# Substitutions in an antibody Fv against a HicB family antitoxin

The target was a bacterial HicB family antitoxin from a type II toxin-antitoxin system.

Target sequence: MKRFLVIIEQGKDNFSAYAPDLPGCVATGATYDDTLATMYEAIEFHLEAMIEDGEEIPSSPFSMTAYLAVPEPALRKAA

Starting Fv, numbered sequentially along each chain: VH: QVQLQQPGAEVVKPGASVRLSCKASGYSFTKSVINWVKQRPGQGLEWIGNINLYKDTINHNEKFKSKATLTADTSSSTAYMQLSSLTSDDSAVYYCARQYIGTLSKVYWGQGTTLTVSS VL: DVQMTQSPASLSVSVGETVTITCRASENVGFFLAWYQQKQGKSPQLLVYAAEYLAAGVPSRFSGSGSGTQYSLKINSLQSEDFGSYYCQHLGGNPYTFGSGTKLEIK

A model of the two together, with the target as the first chain:
């Protein structure tokens, strides 16, 4: 069982997904859930294509994501 | 090794129809999307449409929706494009291109069929 | 439809020079941008996928960059085998669209 981080972005009319550890592995969908389901299939096919070409499946190290809220810089006074 | 085999040339008369073939080998035919692309002599590339062989769906560029009919025969691993009501504007090289589903990095092109529409 | 404006239309350069070809999309195409090379009389060959990644077997003198609506293909230190036509392609929606192409000729 291998893990891959998936990033899903909401666009104007749809959602898109990609996996940073699998460049070129992508999916789109009308909803978040459809996109996630399609991305699961896309990863399966992508890994199968890699194996067919004799490529090594990347290790997916433990990874975590976070959002950090920082204030937008204002003009600073020199003193 | 993935290969797409297309006939080299077809010569047809105006008003007729023609069916162009694209025979795949080297991997599972039904796990791919077959795209069709037109290129007139000395000109750029135009996407005609595709057939997704896994989901059994067809998409057309609206420009070609009435001109091109896309089909496939999985038992022979062959995709087809039928072009109808041929005119001299249809004279071009027609490529098929195979894309693995879910993978932008793996695209394989046929050598193209040169279609000549002449009286 | 997404329109892909590609420039220049043609370019006459010498072996060893560095070339940049640009592609502007009429709307955000994200990472759904590819670059193709087509040599005279041959079918197109994928050079770059997802805007920035080289296809298998493509020399490192090629590089893709850009995001949003502005994309570039750069060829460092041109080789004689690099002359031909180059196309960008949008494939993130219906229809897929190609740029008008850039013909790269030997000076």
């Amino acid at each position: 069982m291998k893990r891959f981080l998936v990033i899903i972005e909401q666009g104007k009319d749809n959602f898109s997904a990609y996996a940073p550890d699998l460049p070129g592995c992508v999916a789109t969908g009308a909803t978040y859930d459809d996109t996630l389901a399609t991305m699961y299939e896309a990863i399966e096919f992508h890994l199968e294509a890699m194996i067919e070409d004799g490529e090594e499946i990347p290790s997916s190290p433990f990874s975590m994501t976070a959002y950090l809220a920082v204030p937008e810089p204002a003009l600073r006074k020199a003193a | 090794q993935v290969q797409l085999q297309q006939p080299g040339a077809e010569v047809v008369k105006p008003g007729a129809s023609v069916r162009l073939s694209c025979k795949a080998s080297g991997y599972s035919f039904t796990k791919s999307v077959i795209n069709w692309v037109k290129q007139r002599p000395g000109q750029g590339l135009e996407w005609i449409g595709n057939i997704n062989l896994y989901k059994d769906t067809i998409n057309h560029n609206e420009k070609f929706k009435s001109k091109a009919t896309l089909t496939a025969d999985t038992s022979s691993s062959t995709a087809y494009m039928q072009l109808s009501s041929l005119t001299s504007d249809d004279s071009a090289v027609y490529y098929c291109a195979r894309q693995y589903i879910g993978t932008l990095s793996k695209v394989y092109w046929g050598q193209g069929t040169t279609l000549t529409v002449s009286s | 439809d997404v329109q892909m404006t590609q420039s220049p239309a043609s370019l006459s350069v010498s072996v060893g020079e560095t070339v940049t070809i640009t592609c502007r999309a009429s709307e955000n195409v994200g990472f759904f941008l590819a670059w193709y090379q087509q040599k005279q009389g041959k079918s197109p060959q994928l050079l770059v996928y997802a805007a920035e990644y080289l296809a298998a077997g493509v020399p490192s003198r090629f590089s893709g960059s850009g995001s949003g609506t502005q994309y570039s293909l750069k060829i460092n230190s041109l080789q004689s085998e690099d002359f031909g036509s180059y196309y960008c392609q949008h494939l993130g929606g219906n229809p897929y669209t190609f740029g008008s192409g850039t013909k790269l000729e030997i000076k």

All complexes were modeled, and every binding outcome is a prediction rather than a measurement.

## The loop at target Pro23 and Gly24

Our calculations indicated that valine in place of light Tyr49 disfavored complex formation. This framework tyrosine had rested against target Pro23 and Gly24, and valine probably lacked the reach and flat surface to cover that loop. The variant could not be placed reliably on the target, so the starting design remained the incumbent.

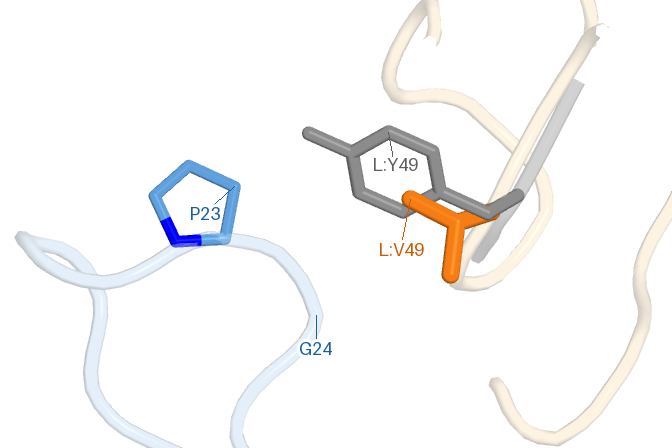
Valine in place of light Tyr49 beside target Pro23 and Gly24, with the old side chain gray, the new one orange and target residues blue. The close-ups each come from a single predicted structure, whose polar contacts are dashed; the text counts only contacts that most of the models share.

With histidine in place of heavy Leu104, predicted binding was greatly reduced. This CDR-H3 leucine had made a backbone-to-backbone hydrogen bond with target Gly24 and packed against Gly24 and Val26. The variant gave no trustworthy complex and was dropped. A rigid, polar ring may have been a poor match for that small nonpolar patch.

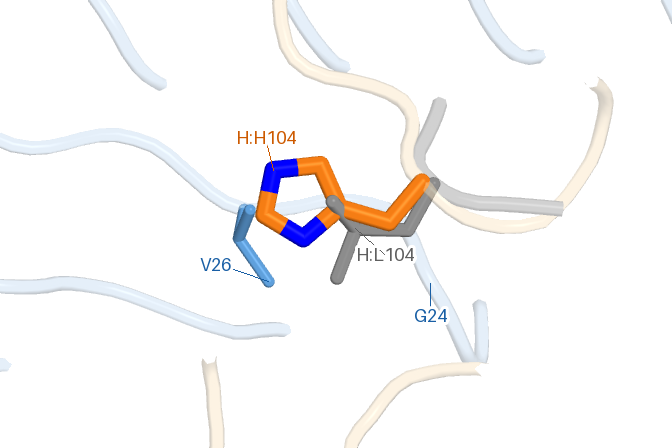
Histidine in place of heavy Leu104, with target Gly24 and Val26.

## The target's strands and the loops facing them

Applied together, lysine in place of heavy Thr57 and arginine in place of light Gly30 were predicted to benefit binding. Heavy position 57, in CDR-H2, had no lasting contact with the target before or after. In CDR-L1, the glycine had also lacked one, whereas the long arginine reached a hydrogen bond with target Ser16. That was the visible gain, but this trial could not divide the credit between the substitutions. Both entered the incumbent.

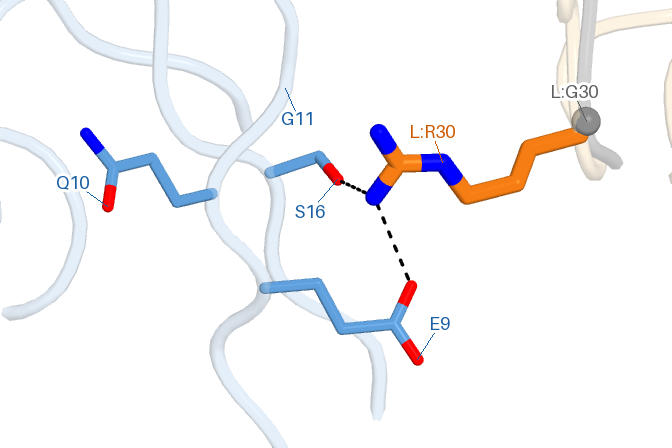
Arginine in place of light Gly30, with target Glu9, Gln10, Gly11 and Ser16.

The sequence containing isoleucine in place of heavy Thr103 and phenylalanine in place of heavy Leu104 was expected to bind far more loosely. Thr103 had packed against and hydrogen-bonded to target His46, next to the leucine's hold on Gly24 and Val26. No dependable binding arrangement emerged, and the pair was discarded. Isoleucine removed a hydroxyl and phenylalanine added bulk, and either could have unsettled this stretch of CDR-H3.

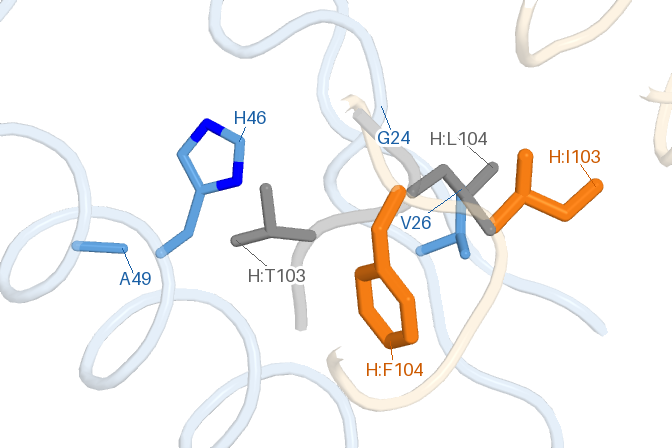
Isoleucine in place of heavy Thr103 and phenylalanine in place of heavy Leu104, overlaid on the earlier design's pose with target Gly24, Val26, His46 and Ala49.

## The helix around target Phe45

Our calculations indicated that tyrosine in place of heavy Gly102 favored complex formation. The CDR-H3 glycine had offered only a backbone hydrogen bond to target His46. Tyrosine instead paired its backbone with that of target Val26, packed against Thr38, Glu41, Ala42 and Phe45 on the helix, and hydrogen-bonded to Glu41. Its ring appeared to fill vacant space, tying the strand and helix contacts together.

Nearby, heavy Lys55 lost its salt bridge to target Glu41, while heavy Tyr54 gained a hydrogen bond to that residue. Heavy Tyr100 picked up packing against target Phe45, and heavy Tyr27 formed a backbone hydrogen bond to target Glu52. This variant became the incumbent.

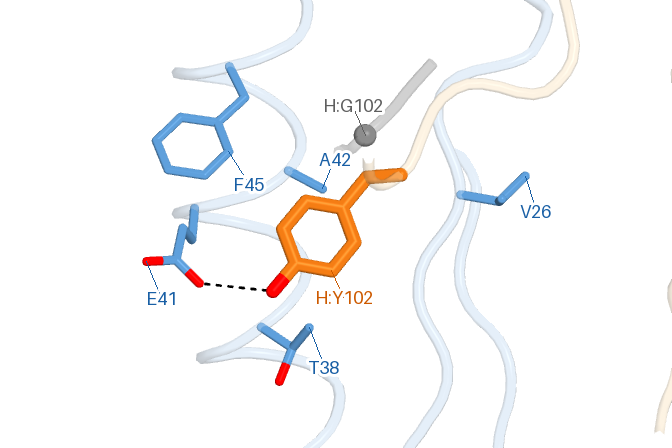
Tyrosine in place of heavy Gly102, with target Val26, Thr38, Glu41, Ala42 and Phe45.

With glutamate in place of heavy Tyr100, modeled binding was reduced. This CDR-H3 tyrosine had lain against target Phe45 and Ala49, hydrogen-bonding to Glu48 and the Phe45 backbone. Glutamate merely grazed Ala49. Heavy Tyr27 also lost its bond to target Glu52, and heavy Lys106 lost both its packing on target Ala49 and its salt bridge to Glu55. Trading a ring for a negative charge beside an acidic helix probably explained the decline, and the tyrosine stayed.

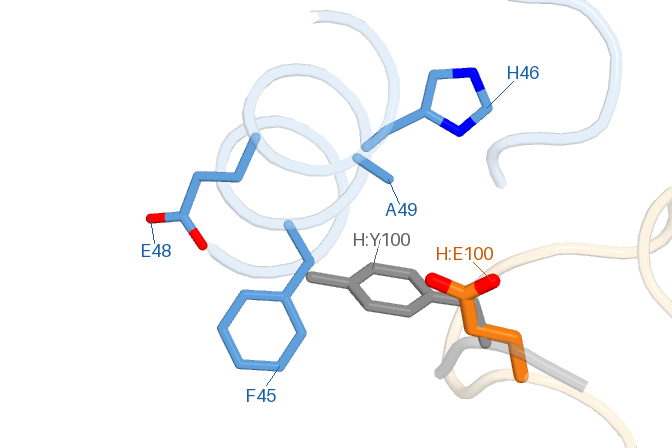
Glutamate in place of heavy Tyr100, with target Phe45, His46, Glu48 and Ala49.

Applied to the incumbent, phenylalanine in place of heavy Lys31 was predicted to be detrimental to binding. The CDR-H1 lysine had done two jobs, packing against target Phe45 and forming a salt bridge with Glu48. Phenylalanine kept only the packing, and the bond from heavy Tyr27 to target Glu52 also disappeared. An aromatic contact apparently could not repay the lost charge pair, so lysine was retained.

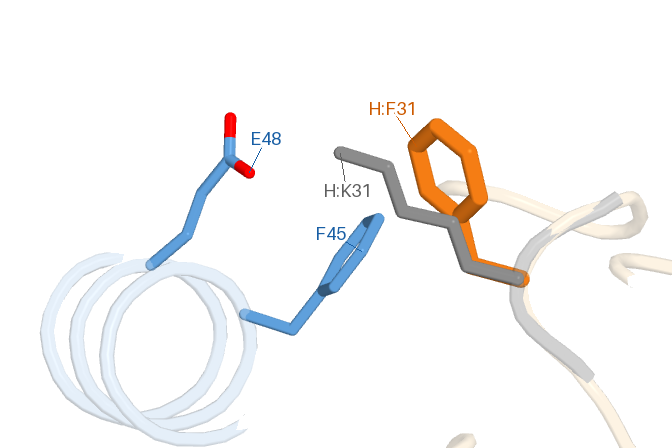
Phenylalanine in place of heavy Lys31, with target Phe45 and Glu48.

The sequence containing phenylalanine in place of heavy Tyr54 and isoleucine in place of heavy Tyr102 was computed to bind much more loosely. Both tyrosines, in CDR-H2 and CDR-H3 respectively, had hydrogen-bonded to target Glu41 and packed against Glu41 and Phase-adjacent helix surface at Phe45. The substitutions removed both hydroxyls and the ring at position 102. The variant's position on the target was uncertain, and neither substitution could be blamed alone. The incumbent stood.

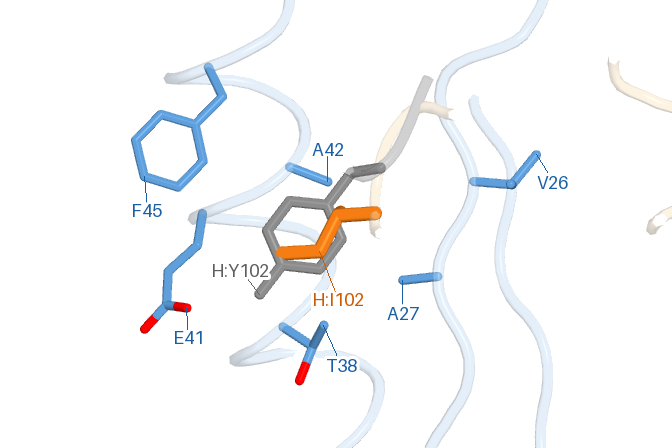
Isoleucine in place of heavy Tyr102, with target Val26, Ala27, Thr38, Glu41, Ala42 and Phe45.

Our calculations indicated that valine in place of heavy Lys31 disfavored complex formation. Like phenylalanine, valine still touched target Phe45 but could not pair with Glu48, and heavy Tyr27 again lost its bond to target Glu52. A new salt bridge between light Glu27 and target Lys12 did not make up the difference, and valine was set aside. Similar results from small and large nonpolar side chains suggested that the missing charge mattered more than size.

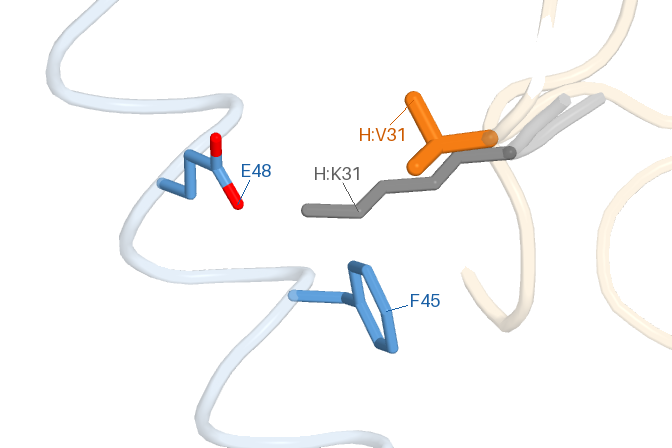
Valine in place of heavy Lys31, with target Phe45 and Glu48.

With glutamate in place of heavy Tyr102, predicted binding fell sharply. The tyrosine had spanned target Val26 and the helix from Thr38 to Phe45, whereas the variant yielded no credible complex and was not kept. Even glycine had been accommodated here, so loss of the ring was unlikely to be the whole explanation. Glutamate probably added a penalty by bringing negative charge into a partly nonpolar site beside target Glu41.

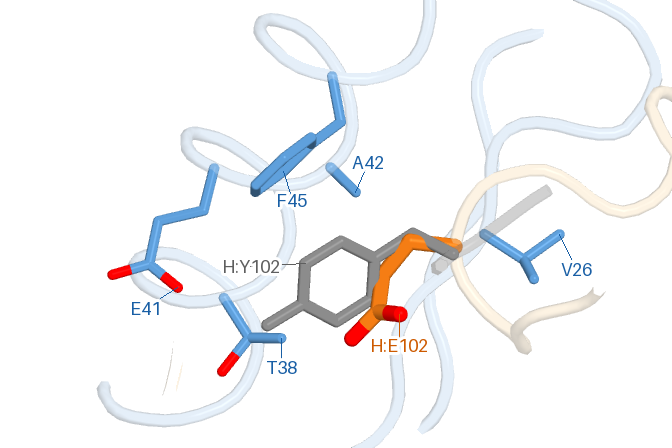
Glutamate in place of heavy Tyr102, with target Val26, Thr38, Glu41, Ala42 and Phe45.

Applied to this binder, arginine in place of heavy Lys31 was predicted to be beneficial. Arginine preserved both the packing on target Phe45 and the salt bridge to Glu48, so the contacts alone did not explain the gain. Its broad, flat guanidinium group may have met the carboxylate with better geometry. Arginine was carried into the incumbent.

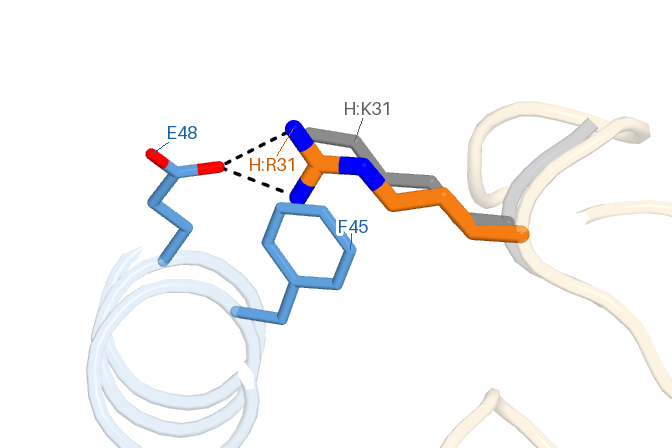
Arginine in place of heavy Lys31, with target Phe45 and Glu48.

## The target's strands, loops and acidic edge

The sequence containing tyrosine in place of light Phe32 was predicted to bind about as tightly as the incumbent. This CDR-L1 phenylalanine had covered target Ser16, Val26 and Thr28. Tyrosine kept the packing on Ser16 and Val26 and added a hydrogen bond to Ser16, but no longer lay against Thr28. The gain and loss may have canceled, and phenylalanine stayed.

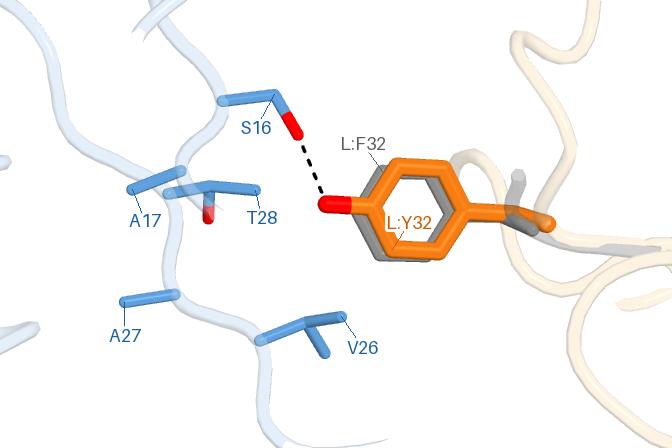
Tyrosine in place of light Phe32, with target Ser16, Ala17, Val26, Ala27 and Thr28.

Our calculations indicated that serine in place of heavy Leu104 disfavored complex formation. Serine preserved the backbone pairing with target Gly24 and added a hydrogen bond to that residue's backbone, but gave up the packing on Gly24 and Val26. Farther away, heavy Tyr27 lost the packing it had by then acquired on target Ala49, Glu52 and Asp53. Leucine was retained. Taken with the histidine trial, this suggested a preference for a medium-sized nonpolar side chain that an extra hydrogen bond could not replace.

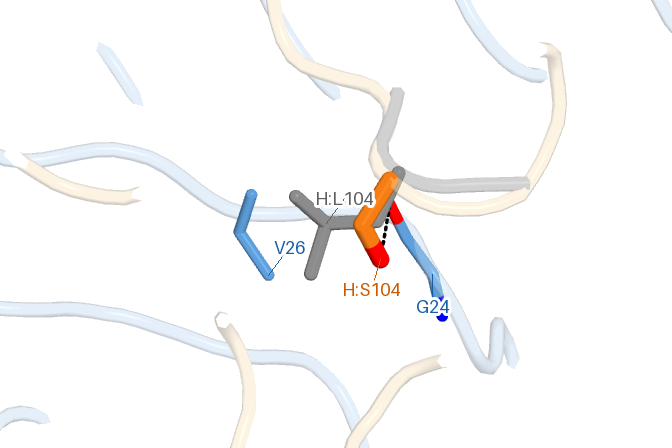
Serine in place of heavy Leu104, with target Gly24 and Val26.

With tryptophan in place of light Tyr53, modeled binding was essentially unaltered. Either ring at this CDR-L2 position rested on target Pro23, and the only addition was a contact between light Phe31 and target Ser16. Tyrosine seemingly covered the proline well enough already, and the incumbent was unchanged.

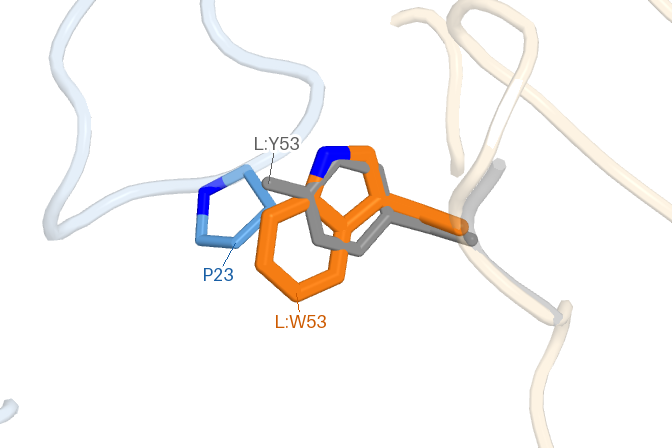
Tryptophan in place of light Tyr53, with target Pro23.

Applied to the incumbent, isoleucine in place of heavy Lys106 was predicted to be highly detrimental. This CDR-H3 lysine had packed against target Ala49 and formed salt bridges with Asp53 and Glu55. The variant could not be positioned with any certainty and was dropped. Short, branched and uncharged, isoleucine presumably left that acidic edge without a partner.

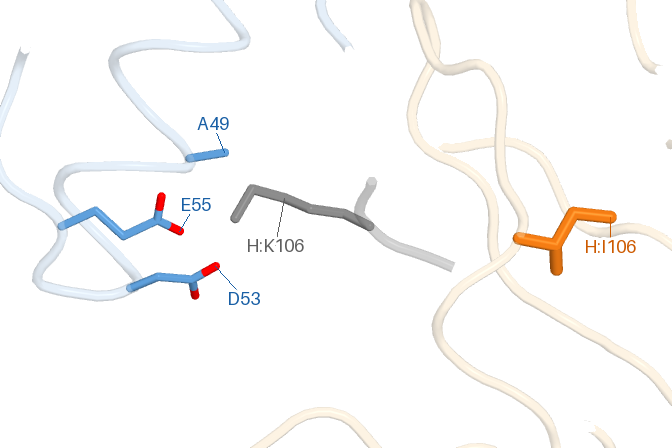
Isoleucine in place of heavy Lys106, overlaid on the earlier design's pose with target Ala49, Asp53 and Glu55.

The sequence containing leucine in place of light Arg30 was expected to bind with roughly unchanged tightness. In the incumbent, the arginine's hydrogen bond had shifted to target Asn14, while leucine only brushed Ser16. That bond therefore seemed dispensable, which cautioned against crediting it for the earlier gain from the paired substitutions. Arginine remained.

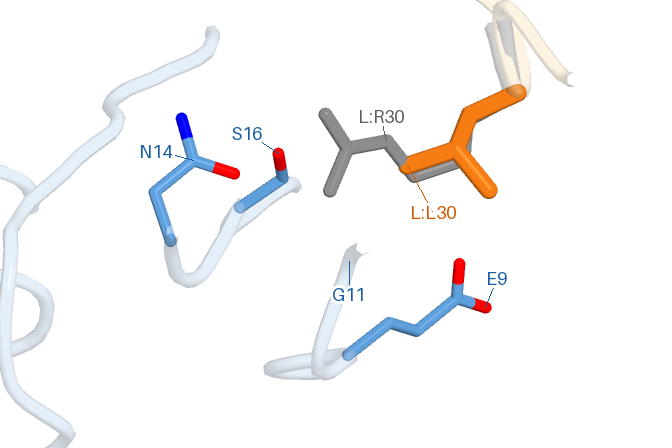
Leucine in place of light Arg30, with target Glu9, Gly11, Asn14 and Ser16.

## The whole interface

The best design carried arginine in place of heavy Lys31, lysine in place of heavy Thr57, tyrosine in place of heavy Gly102 and arginine in place of light Gly30. It was predicted to bind far better than the starting Fv, although confidence in its modeled interface was only moderate.

Final sequence: VH: QVQLQQPGAEVVKPGASVRLSCKASGYSFTRSVINWVKQRPGQGLEWIGNINLYKDKINHNEKFKSKATLTADTSSSTAYMQLSSLTSDDSAVYYCARQYIYTLSKVYWGQGTTLTVSS VL: DVQMTQSPASLSVSVGETVTITCRASENVRFFLAWYQQKQGKSPQLLVYAAEYLAAGVPSRFSGSGSGTQYSLKINSLQSEDFGSYYCQHLGGNPYTFGSGTKLEIK

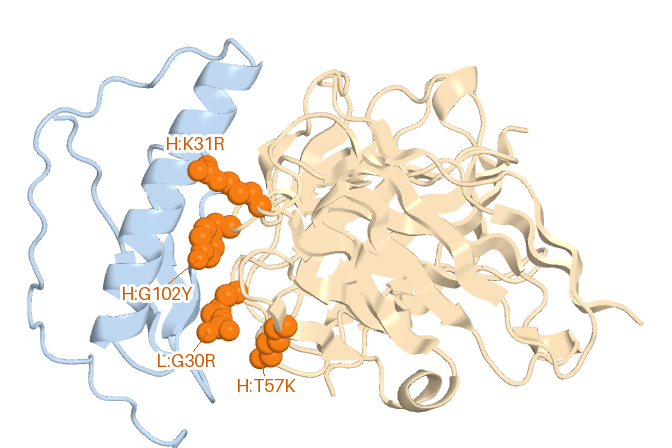
The final complex, with the target pale blue, the binder pale orange and side chains that differ from the start shown as orange spheres.

The predictions favored aromatic cover for the target helix around Phe45, with hydrogen bonding to Glu41. Heavy Tyr102 and Tyr100 were central, supported by heavy Tyr54 and Ile101. They also favored long, positive side chains facing the target's acids: arginine at heavy 31 for Glu48, and lysine at heavy 106 for Asp53 and Glu55. Heavy Leu104 suited the nonpolar patch at target Gly24 and Val26, and light Tyr49 suited the Pro23 loop. Heavy Thr103 bonded to target His46, but was never changed alone.

The light chain offered more latitude in the models, accepting either aromatic tried at positions 32 and 53, and arginine or leucine at 30. The predictions argued against glutamate at heavy 100 or 102, nonpolar replacements at heavy 31 or 106, polar replacements at heavy 104, and shrinking light Tyr49 to valine.